Q: How can a nanobody grip a mostly helical surface where greasy side chains lie among lysines and glutamates? Burying nonpolar surface is generally favorable, but a charged group that loses its water needs a polar partner in return. The target here is a DUF721 domain-containing protein.

Target sequence: MGKGNEYTLKEAIEAMLHAYKLDGKLSEVKLIGTWEKVMGPAIQKYTRKIFIRNRVLYVELASAVLREELSYGKSKIVQSLNEECGGQIIDDIVLT

Starting nanobody: EVQLVESGGGLVQAGGSLRLSCVASGITISDHLMAWYRQPPGNERDWVATIFGSALLYADSVKGRFTVSRDNAKNTLYLQMNSLEPEDTATYYCWDQNTRIWGQGTLVTVSS

Predicted complex (target, then binder):
């Protein structure tokens, strides 16, 4: 009786934690998938690599001039990406 | 009220030139990423050119023939189109990345 209740609660907590981590991963994929919509196809064409790590979006750009110009508006870019995804998925963007 | 209004479209012979204008109102576009798109009849909207600060980017199909520019005093985006081809026939739209607003479009028809 008590063992069954203890295992059931532990299993329920583990399932919720797993679902939360999976939801986080899906949100990251969604955010990366909106990059072109928010920034436009020109920026997408010049994007070599894009990924999220520890709530930071890393974007490798093929143009140093474009990287410099984008660096002046990083907070607006972060806000636009999060808004498009309906959440607060990233806190910062690093342009490389 | 934020608006983008394109103009300068029309009928032109192949090999000719046109300059399109996109006048912005309700916003200042001087530091915005702005772009030109076109929608050929019966097709999807294709990217043409982008201006952002000193960065000027072009689709391969228009590179060397089209020039995007901006006049900050007039709050106006331009597209100079030279050596026009029948394949350039489309409705041309301007787009502002900051607001993600489109203009109404201006029709360019290039006859052979």
């Amino acid at each position: 009786m008590g063992k069954g209740n203890e295992y059931t609660l532990k299993e329920a907590i583990e399932a919720m934690l797993h679902a939360y981590k999976l939801d986080g991963k899906l949100s990251e994929v969604k955010l990366i998938g909106t990059w072109e919509k928010v920034m436009g196809p020109a920026i997408q064409k010049y994007t070599r690599k894009i990924f999220i790590r520890n709530r930071v979006l890393y974007v490798e750009l093929a143009s140093a001039v474009l990287r410099e110009e984008l660096s002046y508006g990083k907070s607006k870019i972060v806000q636009s990406l999060n808004e498009e995804c309906g959440g607060q998925i990233i806190d910062d963007i690093v342009l490389t | 009220e934020v608006q983008l209004v394109e103009s300068g479209g029309g009928l032109v012979q192949a090999g000719g030139s046109l300059r399109l204008s996109c006048v912005a109102s309700g916003i200042t576009i001087s530091d915005h990423l702005m772009a030109w798109y076109r929608q050929p009849p019966g097709n999807e909207r294709d990217w043409v050119a982008t201006i952002f600060g000193s960065a000027l980017l072009y689709a391969d199909s228009v590179k060397g023939r089209f020039t995007v520019s901006r006049d900050n005093a007039k709050n106006t985006l331009y597209l100079q189109m030279n050596s026009l081809e029948p394949e350039d026939t489309a409705t041309y739209y301007c787009w502002d990345q900051n607001t993600r607003i489109w203009g109404q479009g201006t029709l360019v028809t290039v006859s052979s």

A: Substitutions show how shape and chemistry trade off, with each variant compared against the current lead, the best design up to that point. All structures and outcomes here are computed predictions, and none has been measured in an experiment. Residues are numbered sequentially along each chain, without an antibody numbering scheme.

Q: What happens with F52N in the binder's CDR2 loop, plus Q97N and R100Y in CDR3?

A: Predicted binding is reduced. The variant trades a ring for an amide, shortens another amide and replaces a positive charge with a ring. Neither it nor the starting design can be placed reliably on the target, so contacts offer no explanation.

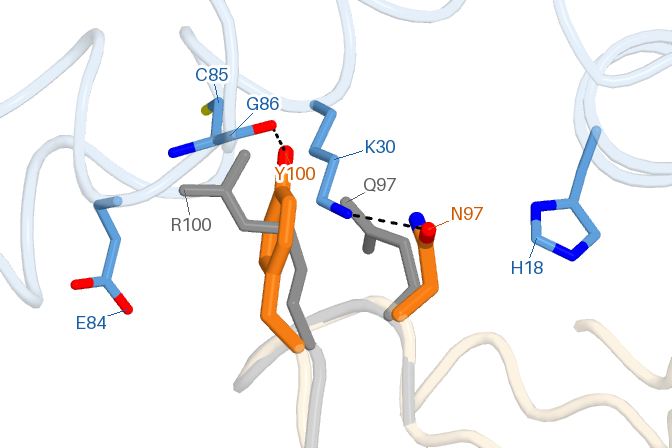
R100Y and Q97N near target H18, K30 and E84, with the old binder laid onto the new pose; old side chains are gray, new ones orange and target residues blue. In every panel, a dashed line is a polar contact in that particular model; the discussion ignores those that don't recur across predictions.

Q: What about L33K in CDR1, A55M in CDR2 and N98W in CDR3?

A: This is a poorer predicted binder than the start. It adds a charge and two larger side chains but still finds no dependable orientation, so no particular contact can be blamed.

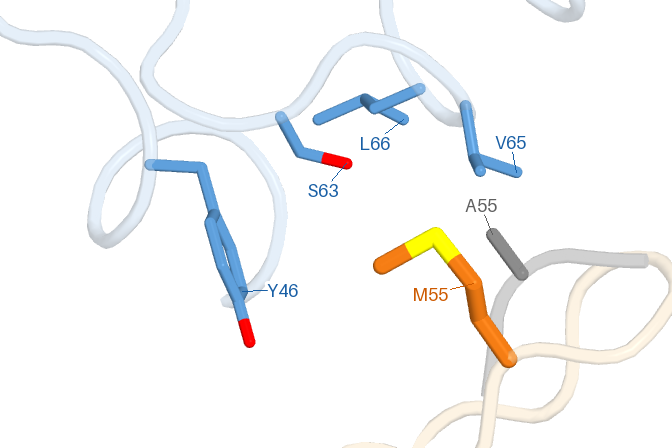
A55M, shown with target Y46, S63, V65 and L66.

Q: And F52N paired with Q97M?

A: The pair is predicted to bind worse. Position 52 becomes polar and 97 nonpolar, again without a well-defined complex to interpret. The starting design remains the current lead.

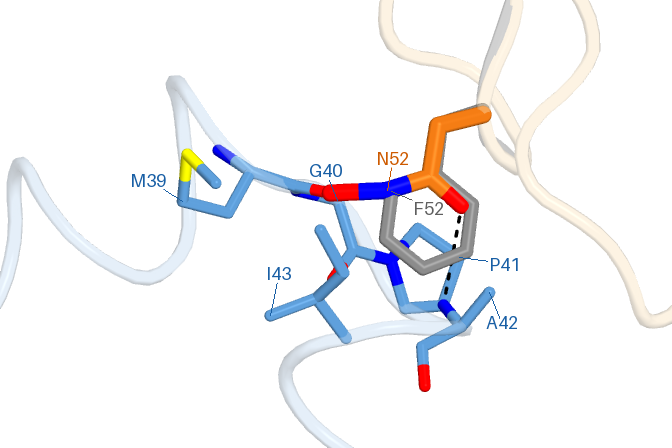
F52N near target M39, P41, A42 and I43, with the old binder laid onto the new pose.

Q: What does F52L do alone?

A: Predicted binding is greatly improved, and this variant becomes the current lead. Where the phenylalanine version has no reliable placement, L52 settles against target E69 and L70. Leucine is still hydrophobic but is smaller and more flexible, so it plausibly fits a spot that a rigid ring cannot.

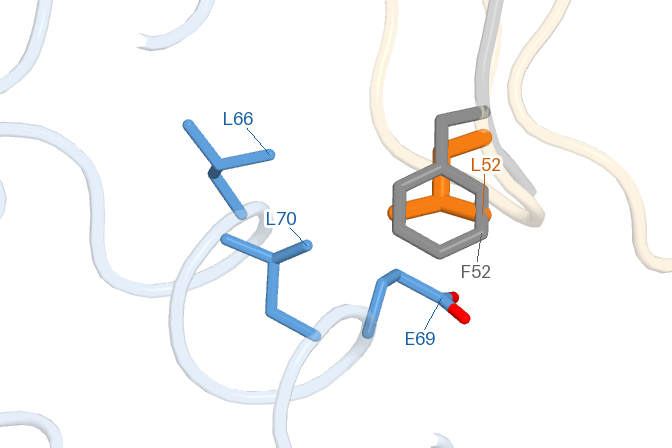
F52L beside target L66, E69 and L70.

Q: With L52 in place, how do A55G, L57I and Y58K in CDR2 fare?

A: The variant is expected to be a much weaker binder. In the current lead, A55 rests on target V65 and L66, L57 lies against target Y46 and L66, and Y58 grazes target K45. After the substitutions, the binding geometry is uncertain. Removing a methyl group and moving a branch point may spoil that packing, though the individual effects cannot be separated.

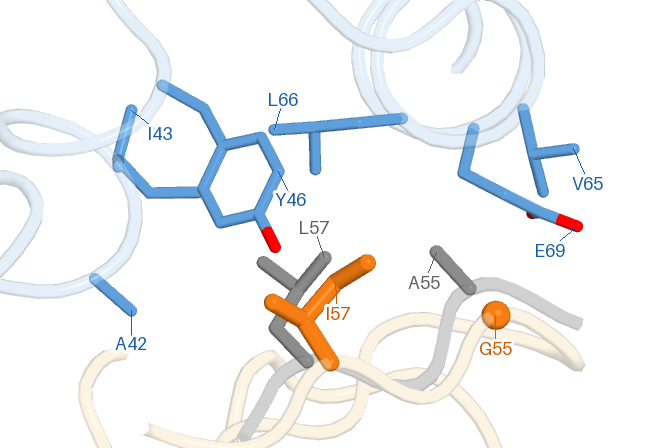
L57I and A55G near target Y46, V65 and L66, with the variant laid onto the earlier design's pose.

Q: What comes of L52F with L56Q, also in CDR2?

A: Predicted binding is sharply reduced. The defined complex, with L52 against target E69 and L70, disappears. Binder L56 has no lasting contact to lose, so the restored phenylalanine is the likelier cause.

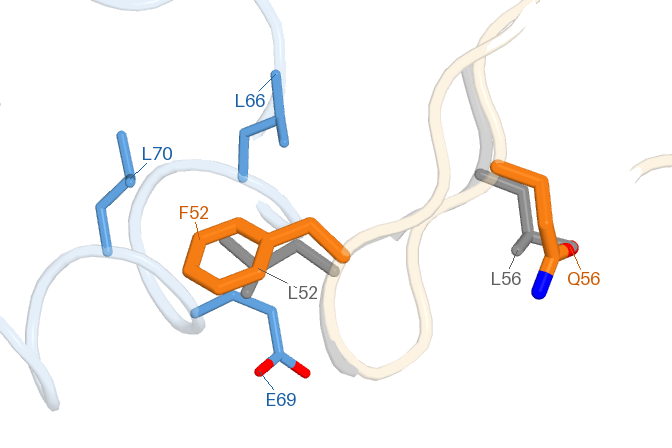
L52F and L56Q, shown with target L66, E69 and L70.

Q: How about Q97I by itself?

A: It is predicted to be very harmful. Binder Q97 donates a hydrogen bond to the backbone of target V38 and lies against target V38 and M39; with isoleucine, no trustworthy placement remains. The new side chain cannot make that bond, and its branch near the backbone may also fit badly.

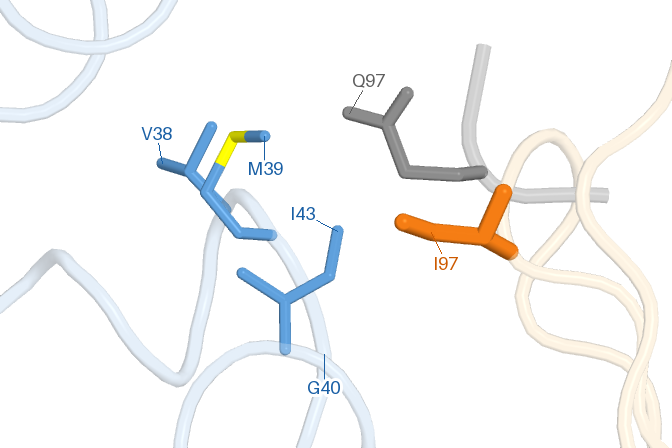
Q97I beside target V38, M39, G40 and I43.

Q: What if L33E is combined with T50W and L57F in CDR2?

A: That variant is predicted to bind far worse. In the current lead, L33 touches target I43, T50 touches target A42, and L57 covers target Y46 and L66. The variant has no settled orientation. A carboxylate facing nonpolar surface and crowding by the new rings are both reasonable suspects.

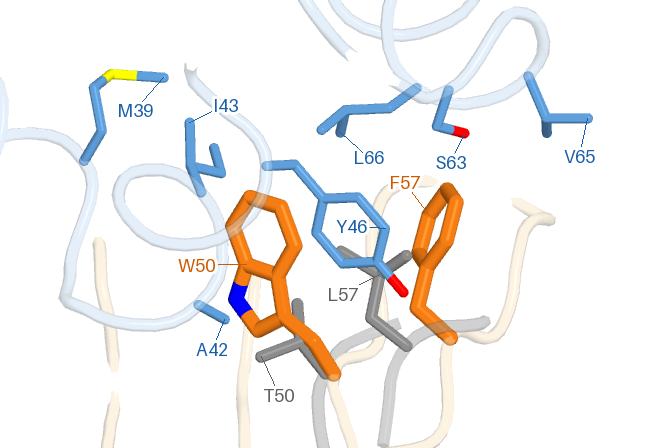
L57F and T50W, shown with target A42, I43, Y46 and L66.

Q: And G53Y in CDR2 with N98P in CDR3?

A: Predicted binding is improved, and both join the current lead. Binder G53 only brushes target E69, whereas Y53 lies against target E69 and Y72. Position 98 merely swaps a glancing contact with target K76 for one with target S80. Elsewhere, binder A55 leaves target V65 and L66 and hydrogen-bonds through its backbone to target E69, while binder L57 and W95 reach target A42 and V38, respectively. The added aromatic surface is an appealing explanation, but proline may also help by stiffening its loop.

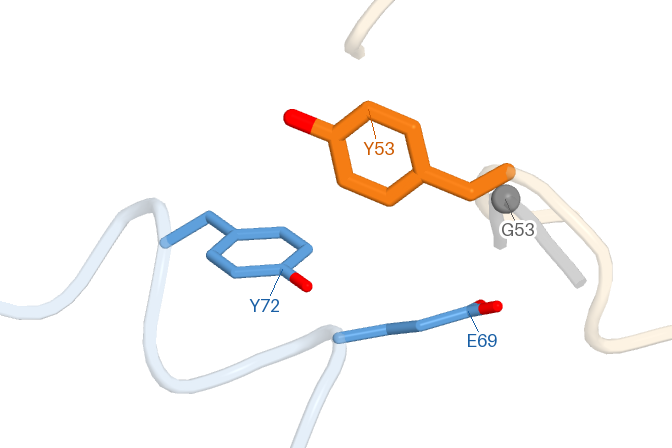
G53Y beside target E69 and Y72.

Q: What is the effect of L33V and A55I?

A: Together they give a poorer predicted binder. The shorter V33 no longer holds target I43. Binder I55 meets target V65 and E69 but loses the backbone hydrogen bond. Although binder Y53 gains such a bond to target E69, binder T50 and L57 slip off target A42, and L52 off target L70. The gains seem not to repay the lost packing.

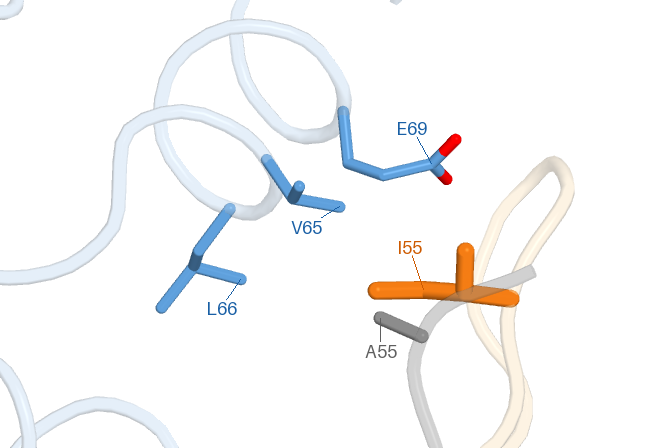
A55I, shown with target V65, L66 and E69.

Q: What about A55T?

A: This variant is expected to be a stronger binder, and it becomes the current lead. T55 keeps the backbone hydrogen bond to target E69, adds one from its side chain, and contacts target L66, which binder L57 releases. Threonine probably suits this boundary because it offers a hydroxyl to the carboxylate and a methyl group to the leucine.

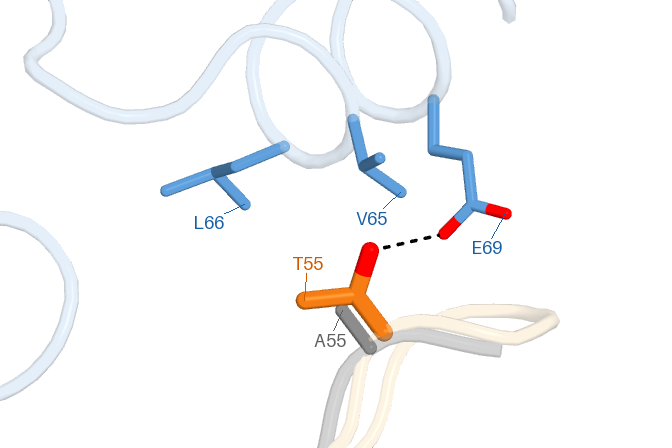
A55T beside target V65, L66 and E69.

Q: How do L33F, T50V and L52I behave together?

A: Predicted binding is greatly reduced. F33 reaches target M39 as well as I43, but V50 only skims target A42, and I52 keeps target E69 while losing L70. Binder S54 also loses its hydrogen bonds to target E69, and T55 shifts off target L66. Even these conservative-looking swaps appear to displace CDR2.

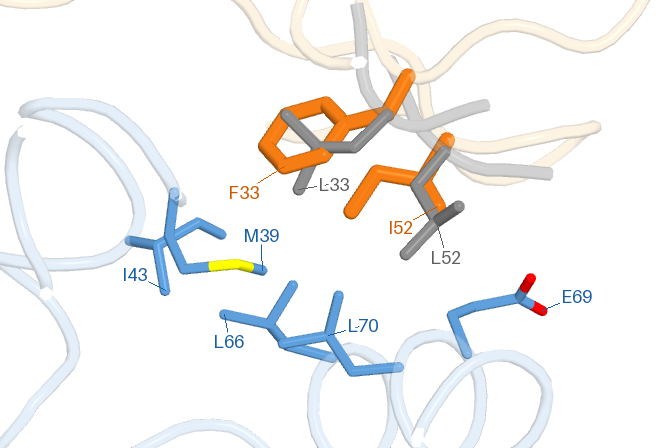
L52I and L33F, shown with target M39, I43, E69 and L70.

Q: And L52K, S54N and T55Y, all in CDR2?

A: The result is a far poorer predicted binder. All three original residues engage target E69, with L52 also against target L70 and T55 against target L66. The variant cannot be placed with any assurance. Charging a nonpolar contact and replacing the small hydroxyl side chains could each contribute.

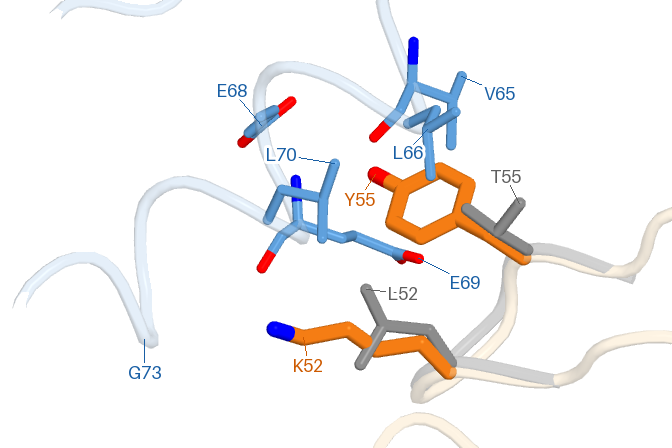
T55Y and L52K near target L66, E69 and L70, with the variant laid onto the earlier design's pose.

Q: What does T50I do on its own?

A: It is predicted to bind much worse. Like threonine, I50 touches target A42, but its surroundings change. In the binder's framework, Y37 gains contact with target A42 and D46 forms a salt bridge with target K45, while W47 leaves target P41. Binder S54 loses its hydrogen bonds to target E69. The extra bulk may tilt the nanobody, at a cost the new contacts do not cover.

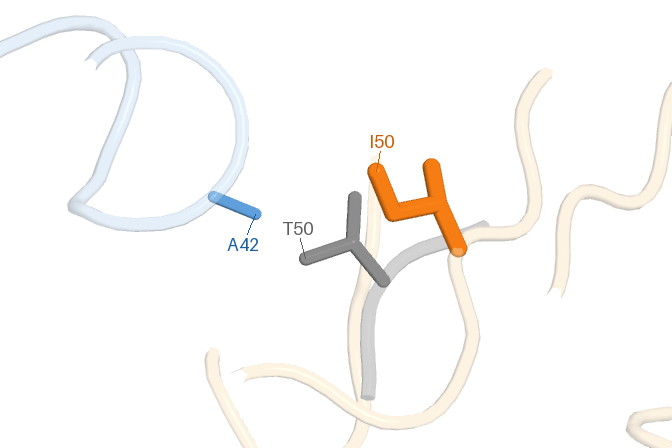
T50I beside target A42.

Q: What about T28D in CDR1?

A: Predicted binding is essentially unchanged, so the current lead stays. Neither side chain makes persistent contact with the target, which probably explains why a charge is tolerated. Elsewhere, binder Q97 gains a hydrogen bond to target S80, and T55 loses touch with target L66.

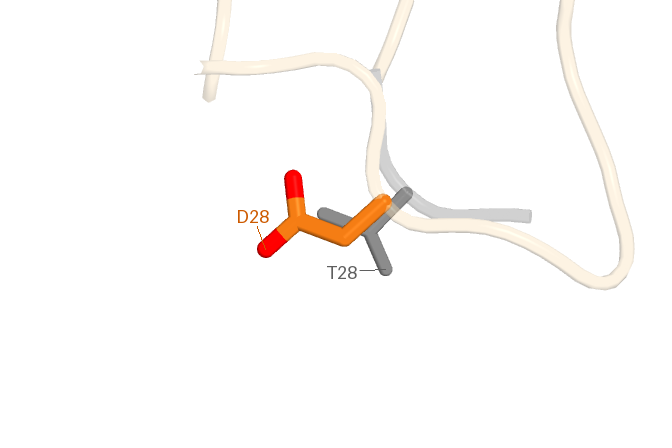
T28D, with no target residue close enough to be drawn.

Q: Suppose L33F and L52I are made with T50 left alone?

A: The pair is predicted to be very harmful. F33 again adds target M39 to its contact with I43, while I52 touches target I43 and L70 instead of E69 and L70. Binder T50 leaves target A42, and T55 loses target L66 and its backbone bond to target E69. These two substitutions therefore suffice for a large predicted loss without T50V, though their shares are unknown.

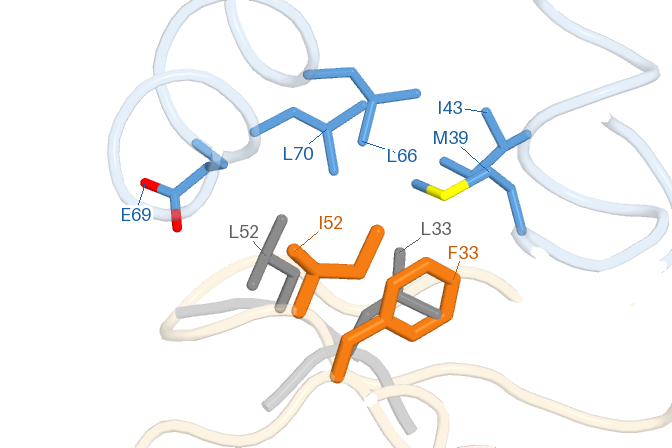
L52I and L33F near target M39, I43, L66, E69 and L70.

Q: How does the combination of L52F, Y53G and T55V fare?

A: It is expected to be a much weaker binder. It removes the leucine against target L70, the ring against target Y72 and a hydroxyl bonded to target E69, and no clear binding geometry survives. Any of these losses could matter.

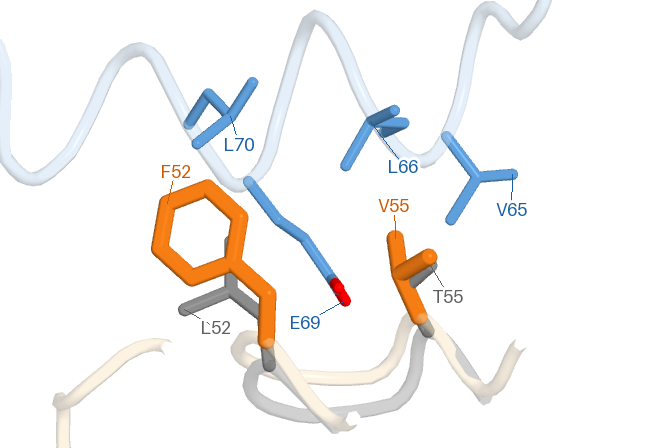
L52F and T55V near target V65, L66, E69 and L70, with the variant laid onto the earlier design's pose.

Q: What happens with T28D, T50V and Q97F?

A: This variant is predicted to bind better, and all three enter the current lead. D28 stays clear of the target, and V50 keeps threonine's contact with target A42. F97 gives up glutamine's hydrogen bond to the backbone of target V38 but spreads across target V38, M39, I77 and S80. Binder P98 now rests on target K76, and binder R100 exchanges a hydrogen bond to target S80 for packing against target V38. A broad ring may repay the lost bond where isoleucine could not, but Q97F is never made alone, so the credit is uncertain.

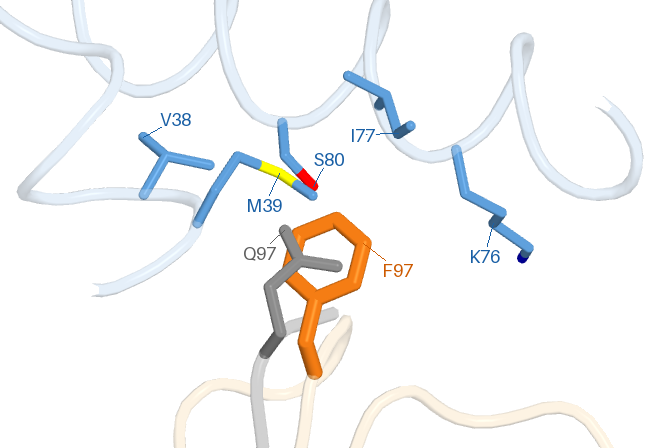
Q97F, shown with target V38, M39, K76, I77 and S80.

Q: And L52F with F97V and R100S?

A: Predicted binding is reduced by a wide margin. The variant replaces L52 against target E69 and L70, shrinks the ring at 97, and removes the arginine that forms a salt bridge with target E84. Its placement is unreliable, as in every design here with F52, so the cost of the CDR3 substitutions is unclear.

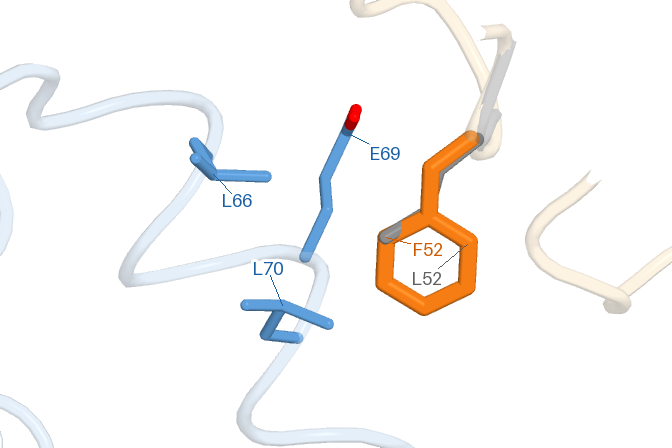
L52F near target L66, E69 and L70, with the variant laid onto the earlier design's pose.

Q: Which design comes out best overall?

A: The one carrying T28D, T50V, F52L, G53Y, A55T, Q97F and N98P. It is predicted to bind far better than the start, with a confidently modelled interface.

Its sequence: EVQLVESGGGLVQAGGSLRLSCVASGIDISDHLMAWYRQPPGNERDWVAVILYSTLLYADSVKGRFTVSRDNAKNTLYLQMNSLEPEDTATYYCWDFPTRIWGQGTLVTVSS

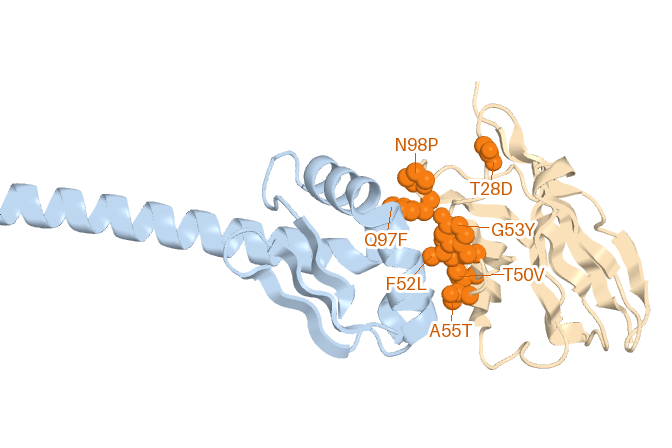
The whole final complex, with the target pale blue, the binder pale orange and the side chains that differ from the start as orange spheres.

Q: So what does this target want from a binder?

A: The predictions favor closely fitted nonpolar packing, with polar partners for the target's charges. In CDR2, that means leucine at 52 against target E69 and L70, tyrosine at 53 against target Y72, and small hydroxyl residues at 54 and 55 bonding to target E69. Of these, L52 and T55 are supported by single substitutions.

In CDR3, they favor an aromatic ring at 97 over target V38, M39 and I77, with P98 against target K76 and R100 paired with target E84. Binder L33 covers target I43, L57 covers target Y46, and a compact valine or threonine at 50 meets target A42. The framework takes part too, with Y37 and W47 on target P41 and D60 paired with target K45.

The predictions argue against phenylalanine at 52 and isoleucine at 50 or 97. Less directly, since the evidence comes from combined substitutions, they also disfavor charges at 33 or 52. Extra hydrophobic bulk is best avoided wherever it pulls CDR2 away from its hydrogen bonds to target E69.